# Shaping a minibinder for a cobalamin transporter protein

The target is the substrate-binding protein of a cobalamin ABC transporter from Polyangiaceae, or possibly one domain of it. Its site combines a partly hydrophobic C-terminal helix, an arginine-bearing helical patch and a stretch of loop near the N-terminus. The binder has 78 residues and three helices.

Target sequence: MLRALAPRMMPAAGAAPLRLALAALATVGPAGGCVADHERPAASVDSQAGLPPWEGRAREVFDDNIEPAAVGFSLDGPSPRSDPFLRERAQTGDVVARVRVNTVTVDSIGEQSTYHLGIQVGYPPLATPRAPDRAFELHIRPQSRAFGVAKAIDARLRGLTFIAFIRRFAGEAGEPEIHWHLSPDTAEVAAAVKEAVVLGELSAP

Starting binder: SLAKKDFSKETVREALEVLFEALYNTVKERGKDEERYRRELEELKRAFENLRESQGEKYPELNEDMDEFERELREAMQ

Backbone model:
Amino acid sequence: MLRALAPRMMPAAGAAPLRLALAALATVGPAGGCVADHERPAASVDSQAGLPPWEGRAREVFDDNIEPAAVGFSLDGPSPRSDPFLRERAQTGDVVARVRVNTVTVDSIGEQSTYHLGIQVGYPPLATPRAPDRAFELHIRPQSRAFGVAKAIDARLRGLTFIAFIRRFAGEAGEPEIHWHLSPDTAEVAAAVKEAVVLGELSAP
Amino acid sequence: SLAKKDFSKETVREALEVLFEALYNTVKERGKDEERYRRELEELKRAFENLRESQGEKYPELNEDMDEFERELREAMQ
């Protein structure tokens, strides 16, 4: 019975190949690259056409937060596979990928600070991108959920990697805005994201 | 719909591998939350059926792997 589970596609170890790094190899479709999309910027056509409002549940799903566990803080919470917010982020994000923080700058006006994280989207993405961008600037304002983490870690955010969920929304000033969430860059989170993406694709009407 | 998508064989194989891993991880958590276990298995079943109905006839060389997934899923649902 179990010998049928260890064909050439499985590790040579036999009966337990399904739980190993094969999921990491299966995470990446060759179509995950979106280099062709940069030739026609969407912003020049219609900056807000078809973008959802950032309201209600969307504010919880794309909540402008860095999970404290992603920067080494201890936290209680559900496992990635059982986290309904992770699933929704993975299934509805315009960009779902590993990212690296390349720059951290702080813009101070009066006593108010805003952190600007320049992030680079890693190849390959964890889900087929719905936006062509390979870089983003994330804003962390005093009212953002991530503010405490950003203030505590500050410049040490530079060089860190995360699994990012990014979505575009209709903005208040007539320009699109992004909202996001950063999770730990771990194999466990990546696997949960890939599972969520596949289930979403196979459940689409 | 899924019927209109042109999945490559490699894409179908990769989706099936993700389903195998998800099934394995669901089975590992058996006994901790029976309602969740049943719900996850039903979701995997629907996802697998959608994959097979939309793409299964395109790649008969994957039938053995799909039959194996279905067998393991049926065993887990007992």

All structures here, and all verdicts on whether a change helps, harms or preserves binding, come from computation rather than measurement. Each candidate is made from the best design so far, the incumbent, and compared with it.

## The arginine patch and its surroundings

What does p.Thr26Ser do to a helix 1 residue that hydrogen-bonds to the target's Arg81? The predicted effect is positive, and the candidate becomes the incumbent. Serine keeps the bond, while salt bridges appear from binder Lys5, Glu14 and Glu29 to target Glu201, Arg19 and Arg81, respectively. Shedding a methyl group while keeping the hydroxyl may let the helix settle more comfortably.

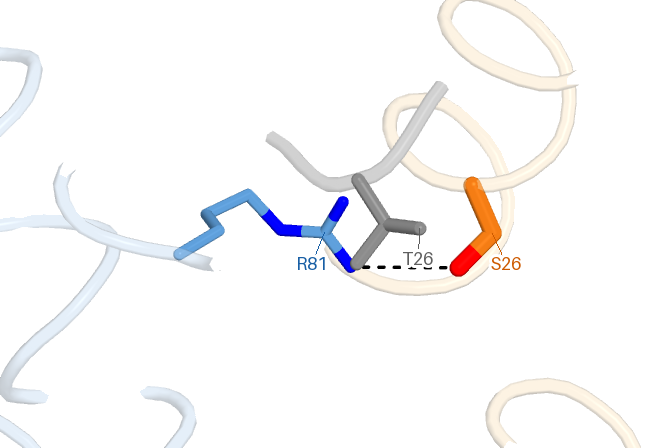
The p.Thr26Ser change beside target Arg81, with the old side chain gray, the new one orange and target residues blue. Throughout, dashed lines are the polar contacts of just the one model drawn; only those that persist from model to model count as bonds in the text.

How does p.Tyr24Glu fare, given that this helix 1 tyrosine has no lasting contact with the target? Predicted binding is about the same, so the incumbent stays. Glutamate finds no partner either. The pose shifts, the binder's Lys5 and Glu14 bridges open, and its Glu72 leaves target Leu2, suggesting that these contacts contribute little.

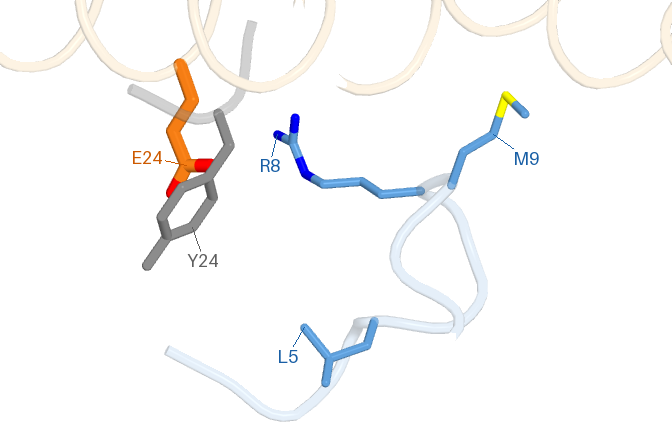
The p.Tyr24Glu change with target Leu5, Arg8 and Met9.

On helix 2, Glu43 forms a salt bridge with target Arg87 and rests against target Leu199. What follows from p.Glu43Arg? Predicted affinity falls sharply. The new arginine sits near Arg87, probably replacing attraction with repulsion. Binder Arg36 gains contact with target Ser82, while binder Lys5 loses its bridge.

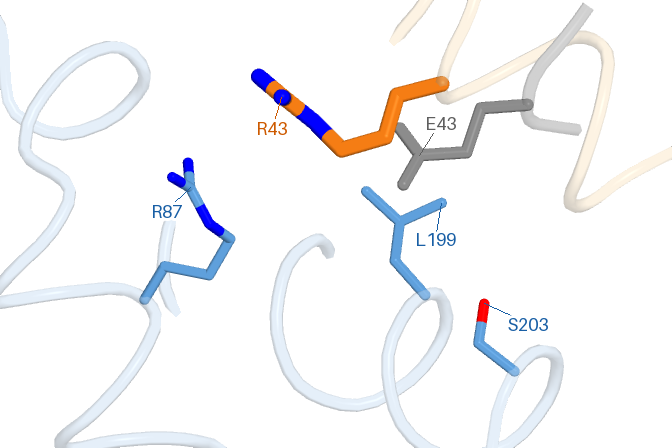
The p.Glu43Arg change with target Arg87, Leu199 and Ser203.

## Helix 2 and the neighboring helices

Binder Ala47 lies against target Leu202. How does p.Ala47Leu affect the fit? The candidate is predicted to bind far worse, and it cannot be placed reliably on the target. Although leucine suits a hydrophobic partner chemically, the helices probably approach too closely here to admit it.

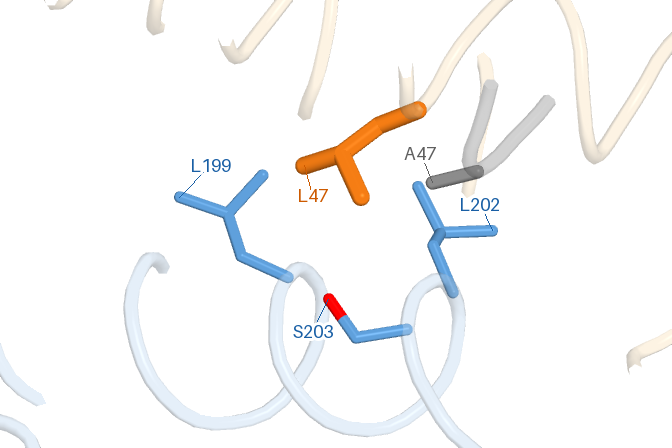
The p.Ala47Leu change with target Leu199, Leu202 and Ser203.

What comes of p.Tyr24Glu/p.Leu44Phe/p.Glu72Gln? In the incumbent, Tyr24 has no steady partner, Leu44 grazes target Leu199, and Glu72 on helix 3 leans on target Leu2. The result is a predicted gain, and all three changes are carried forward. Phe44 now sits firmly against Leu199, Glu24 and Gln72 make no steady contact, and binder Lys5 loses its bridge. Fuller hydrophobic packing by the ring is a plausible reason, but the phenylalanine is not tested alone.

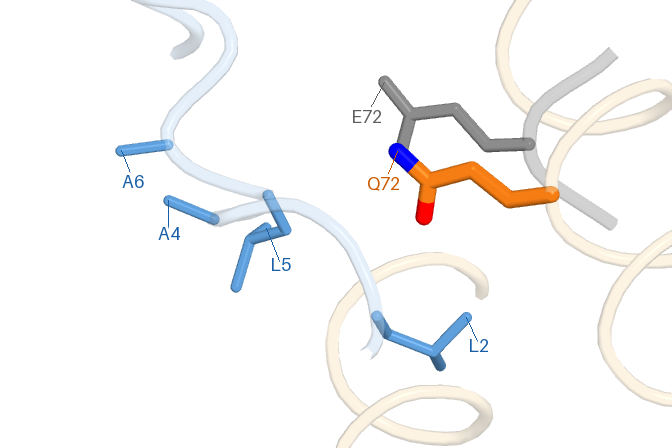
The p.Glu72Gln change with target Leu2, Ala4, Leu5 and Ala6.

Binder Ala22 touches target Glu195 and hydrogen-bonds through its backbone to target Arg81. Binder Asn25 also lies against Arg81, and Asn50 hydrogen-bonds to the backbone of target Leu202. What happens with p.Ala22Glu/p.Asn25Asp/p.Asn50Tyr? A large predicted loss follows, with no trustworthy model of the complex. Glutamate might crowd and repel Glu195, and tyrosine might not reproduce the backbone bond, but the effects cannot be separated.

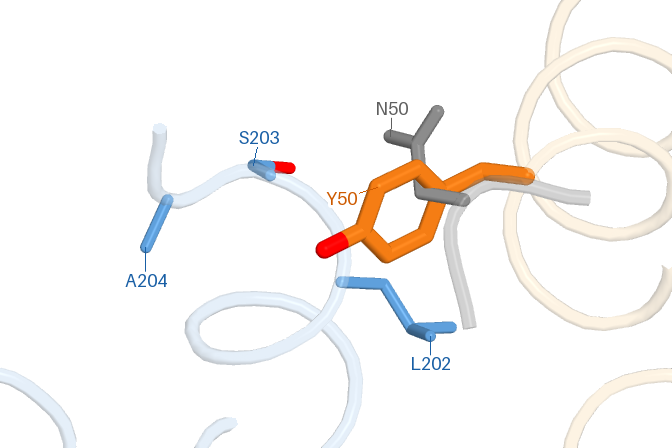
The p.Asn50Tyr change with target Leu202, Ser203 and Ala204.

## The face of helix 1

What about p.Asn25Ala alone, at the residue lying against target Arg81? The modelled interaction gets stronger, making this the new incumbent. Alanine keeps the contact, the pose shifts, and binder Leu19 comes to rest on target Val198. The amide seems unnecessary, and a small side chain that favors helices may allow closer seating.

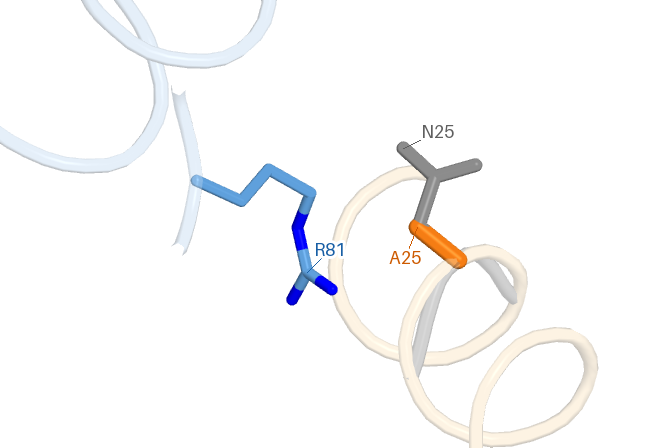
The p.Asn25Ala change beside target Arg81, with the old binder laid onto the new pose.

How does the design respond to p.Leu2Met/p.Glu17Gly/p.Glu29Pro? Beforehand, binder Leu2 touches target Leu202, Glu17 touches target Ala6, and Glu29 pairs with target Arg81. The predicted effect is strongly negative. Met2 retains its contact, but Gly17 and Pro29 have none. In the shifted pose, binder Ala25 gains a backbone bond to Arg81, binder Glu40 nears the like-charged target Glu195, and binder Arg36 loses its bond to the Arg81 backbone and its packing against target Ser82. Glycine and proline both tend to destabilize helices, which may compound the lost salt bridge.

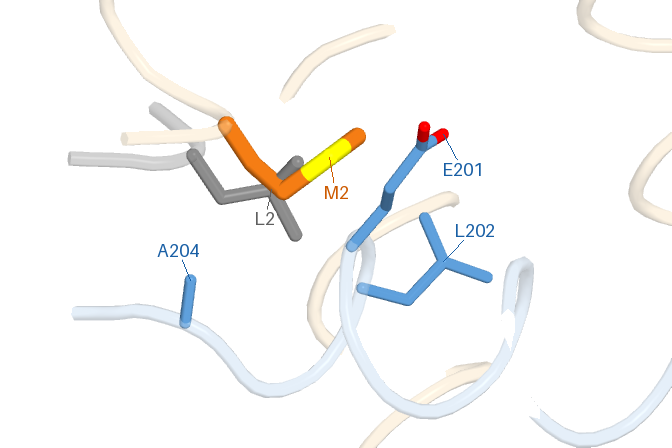
The p.Leu2Met change with target Glu201, Leu202 and Ala204.

Binder Val18 nestles among target Lys194, Glu195 and Val198. Where does p.Val18Pro lead? Predicted affinity drops steeply. Proline reaches only Val198, the pose moves, and binder Arg36 lets go of the Arg81 backbone. Lacking a backbone NH, proline probably distorts helix 1 as well as covering less of the target.

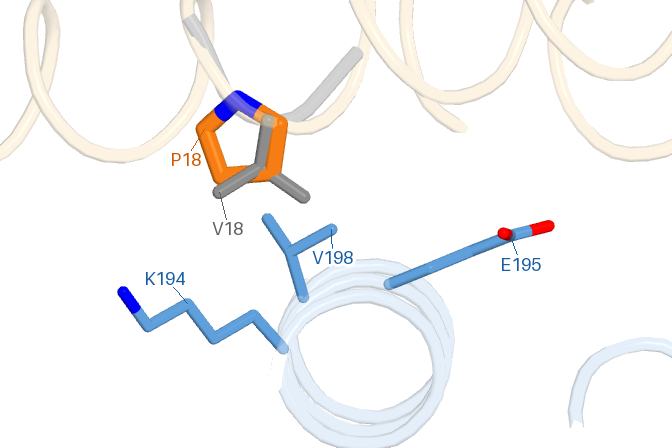
The p.Val18Pro change with target Lys194, Glu195 and Val198.

## In and around the Leu202 contact

Does p.Arg46Ser matter, at a helix 2 position with no steady target contact? Predicted binding is essentially unchanged, and the change is not kept. The pose shifts, but serine is also unengaged, consistent with a position outside the interface.

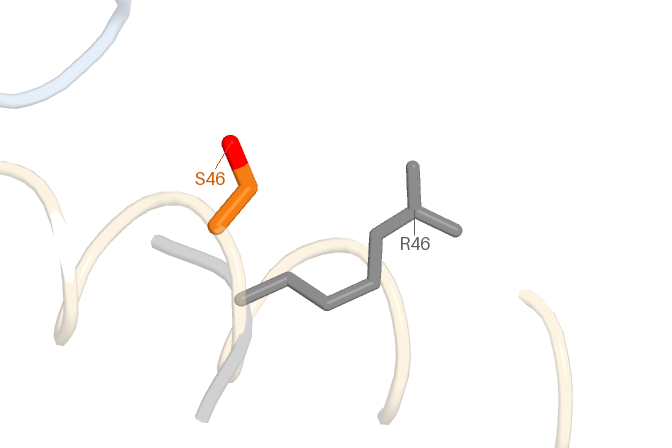
The p.Arg46Ser change, with no target residue near enough to be drawn.

One turn along, binder Asn50 hydrogen-bonds to the backbone of target Leu202. What is the effect of p.Asn50Leu? The modelled interaction gets much weaker. Leucine only brushes target Leu202 and Ser203. It resembles asparagine in shape but cannot donate a side-chain hydrogen bond, so the polar link to the end of the target helix probably matters.

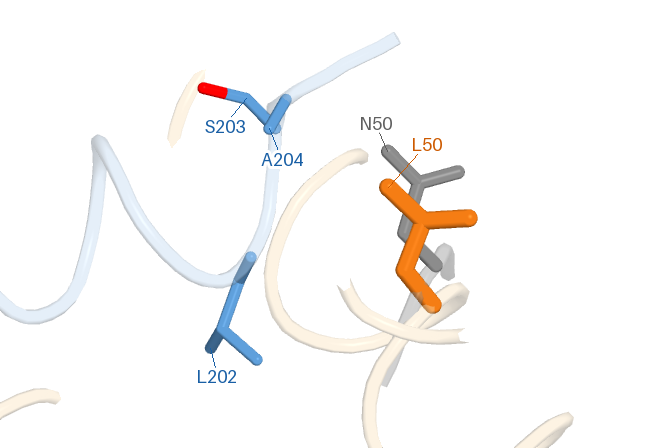
The p.Asn50Leu change with target Leu202, Ser203 and Ala204.

Over on helix 3, Asp65 has no regular target partner. What does p.Asp65Ser bring? The predicted effect is neutral, and the incumbent remains. Serine skims target Met10 in a shifted pose. Binder Lys5 regains its bridge to target Glu201 while binder Arg36 loses its bond to the Arg81 backbone; these may offset each other, or both may be minor.

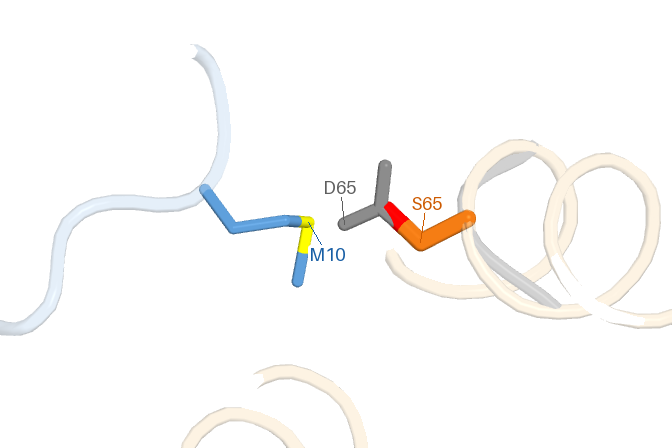
The p.Asp65Ser change near target Met10, with the old binder laid onto the new pose.

Binder Leu19, Ala25 and Ala47 touch target Val198, Arg81 and Leu202, respectively. How does p.Leu19Ile/p.Ala25Gly/p.Ala47Leu turn out? This candidate is predicted to bind far worse, and its placement is uncertain. Leucine at position 47 produced a large predicted loss by itself and could account for this one, so little can be concluded about the isoleucine or glycine.

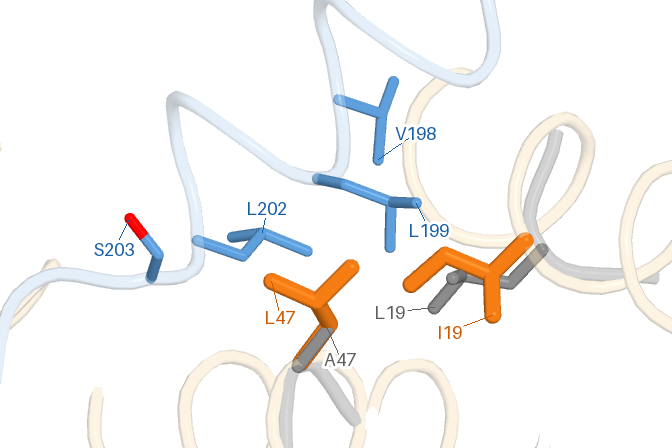
The p.Ala47Leu and p.Leu19Ile changes with target Val198, Leu199, Leu202 and Ser203, the candidate laid onto the earlier design's pose.

## The target's N-terminal loop

What results from p.Leu2Val/p.Ser8Met/p.Glu24Ile? In the incumbent, binder Leu2 rests on target Leu202, Ser8 is unengaged, and Glu24 only just reaches the target's own Leu2. Predicted affinity falls. The pose shifts, Val2 has no steady contact, Met8 meets target Leu25, and Ile24 grazes target Met1. The shorter valine may leave Leu202 less covered, though no change is isolated.

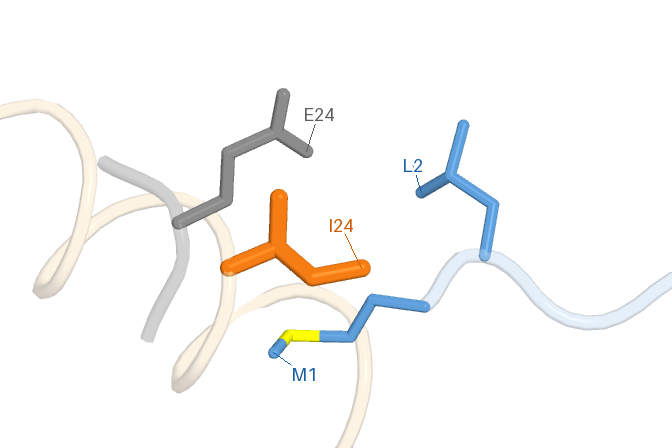
The p.Glu24Ile change with target Met1 and Leu2.

Binder Gln72 makes glancing contact with target Leu2. What does p.Gln72Trp do there? The modelled interaction holds about level, and the change is not adopted. Tryptophan lies against target Met1 and Leu2, binder Glu68 meets target Leu5, and binder Arg36 loses its bond to the Arg81 backbone. Extra contact with a probably flexible chain end may be worth little.

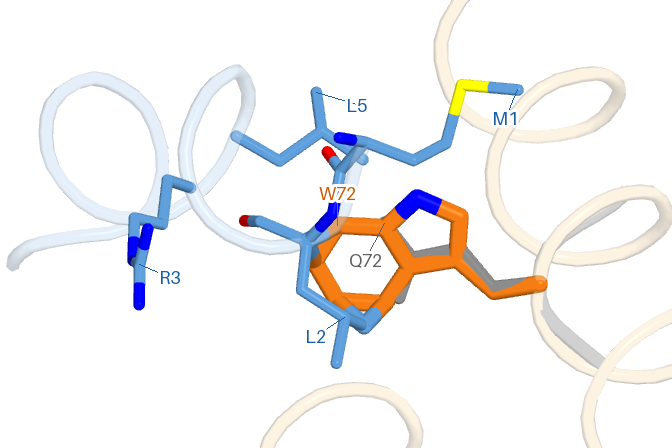
The p.Gln72Trp change with target Met1, Leu2, Arg3 and Leu5, the old binder laid onto the new pose.

Binder Phe20 also sits against target Leu2. How does p.Phe20Arg compare? There is no clear predicted gain or loss, so the incumbent stands. The pose shifts and arginine makes no steady contact, again suggesting that packing against this end of the target is dispensable.

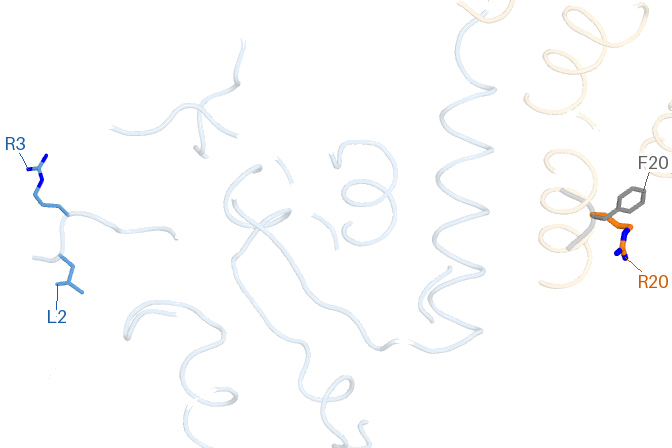
The p.Phe20Arg change with target Leu2 and Arg3.

What does p.Glu17Lys/p.Asp65Ser/p.Glu68Ile do, when binder Glu17 touches target Ala6 and the other two have no steady partners? The predicted effect is negative. None of the new side chains engages the target. The pose shifts, costing the binder its Arg36 backbone contact and its Glu40 salt bridge, both with target Arg81. Since p.Asp65Ser alone was neutral, suspicion falls on the other changes or the combination. Removing acidic groups may reduce attraction to the target's arginines, but the contacts do not explain the shift.

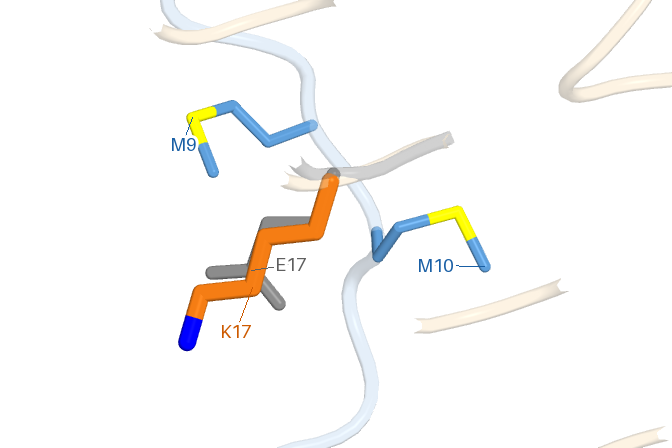
The p.Glu17Lys change with target Met9 and Met10, the old binder laid onto the new pose.

## The interface as a whole

The best design carries p.Tyr24Glu/p.Asn25Ala/p.Thr26Ser/p.Leu44Phe/p.Glu72Gln. It is predicted to bind far better than the starting binder, and its interface is modelled with confidence.

Final binder: SLAKKDFSKETVREALEVLFEALEASVKERGKDEERYRRELEEFKRAFENLRESQGEKYPELNEDMDEFERQLREAMQ

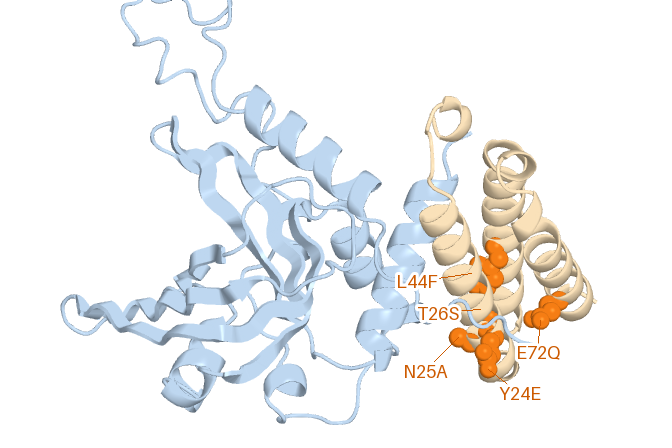
The whole final complex, with the target pale blue, the binder pale orange and side chains that differ from the start as orange spheres.

At the target's arginine patch, the predictions favor acidic and small side chains. Target Arg81 is met by binder Ala22, Ala25, the hydroxyl of Ser26 and the carboxylates of Glu29 and Glu40, while binder Arg36 bonds to target Ser82. Target Arg87 calls for a negative partner such as binder Glu43.

Along the target's C-terminal helix, they favor closely fitted hydrophobic groups: binder Val18 and Leu19 against Val198, Phe44 against Leu199, and Leu2, Leu51 and the small Ala47 around Leu202. The backbone of that target leucine is best served by a hydrogen-bond donor such as binder Asn50. Support for Phe44 comes only from a combined change.

Binder positions 20, 24, 46, 65 and 72 tolerate the single changes tried, and added packing on the target's N-terminus brings no predicted benefit. The predictions argue against a positive charge at binder position 43, added bulk at 47, a nonpolar side chain at 50 and proline within the contact face of helix 1.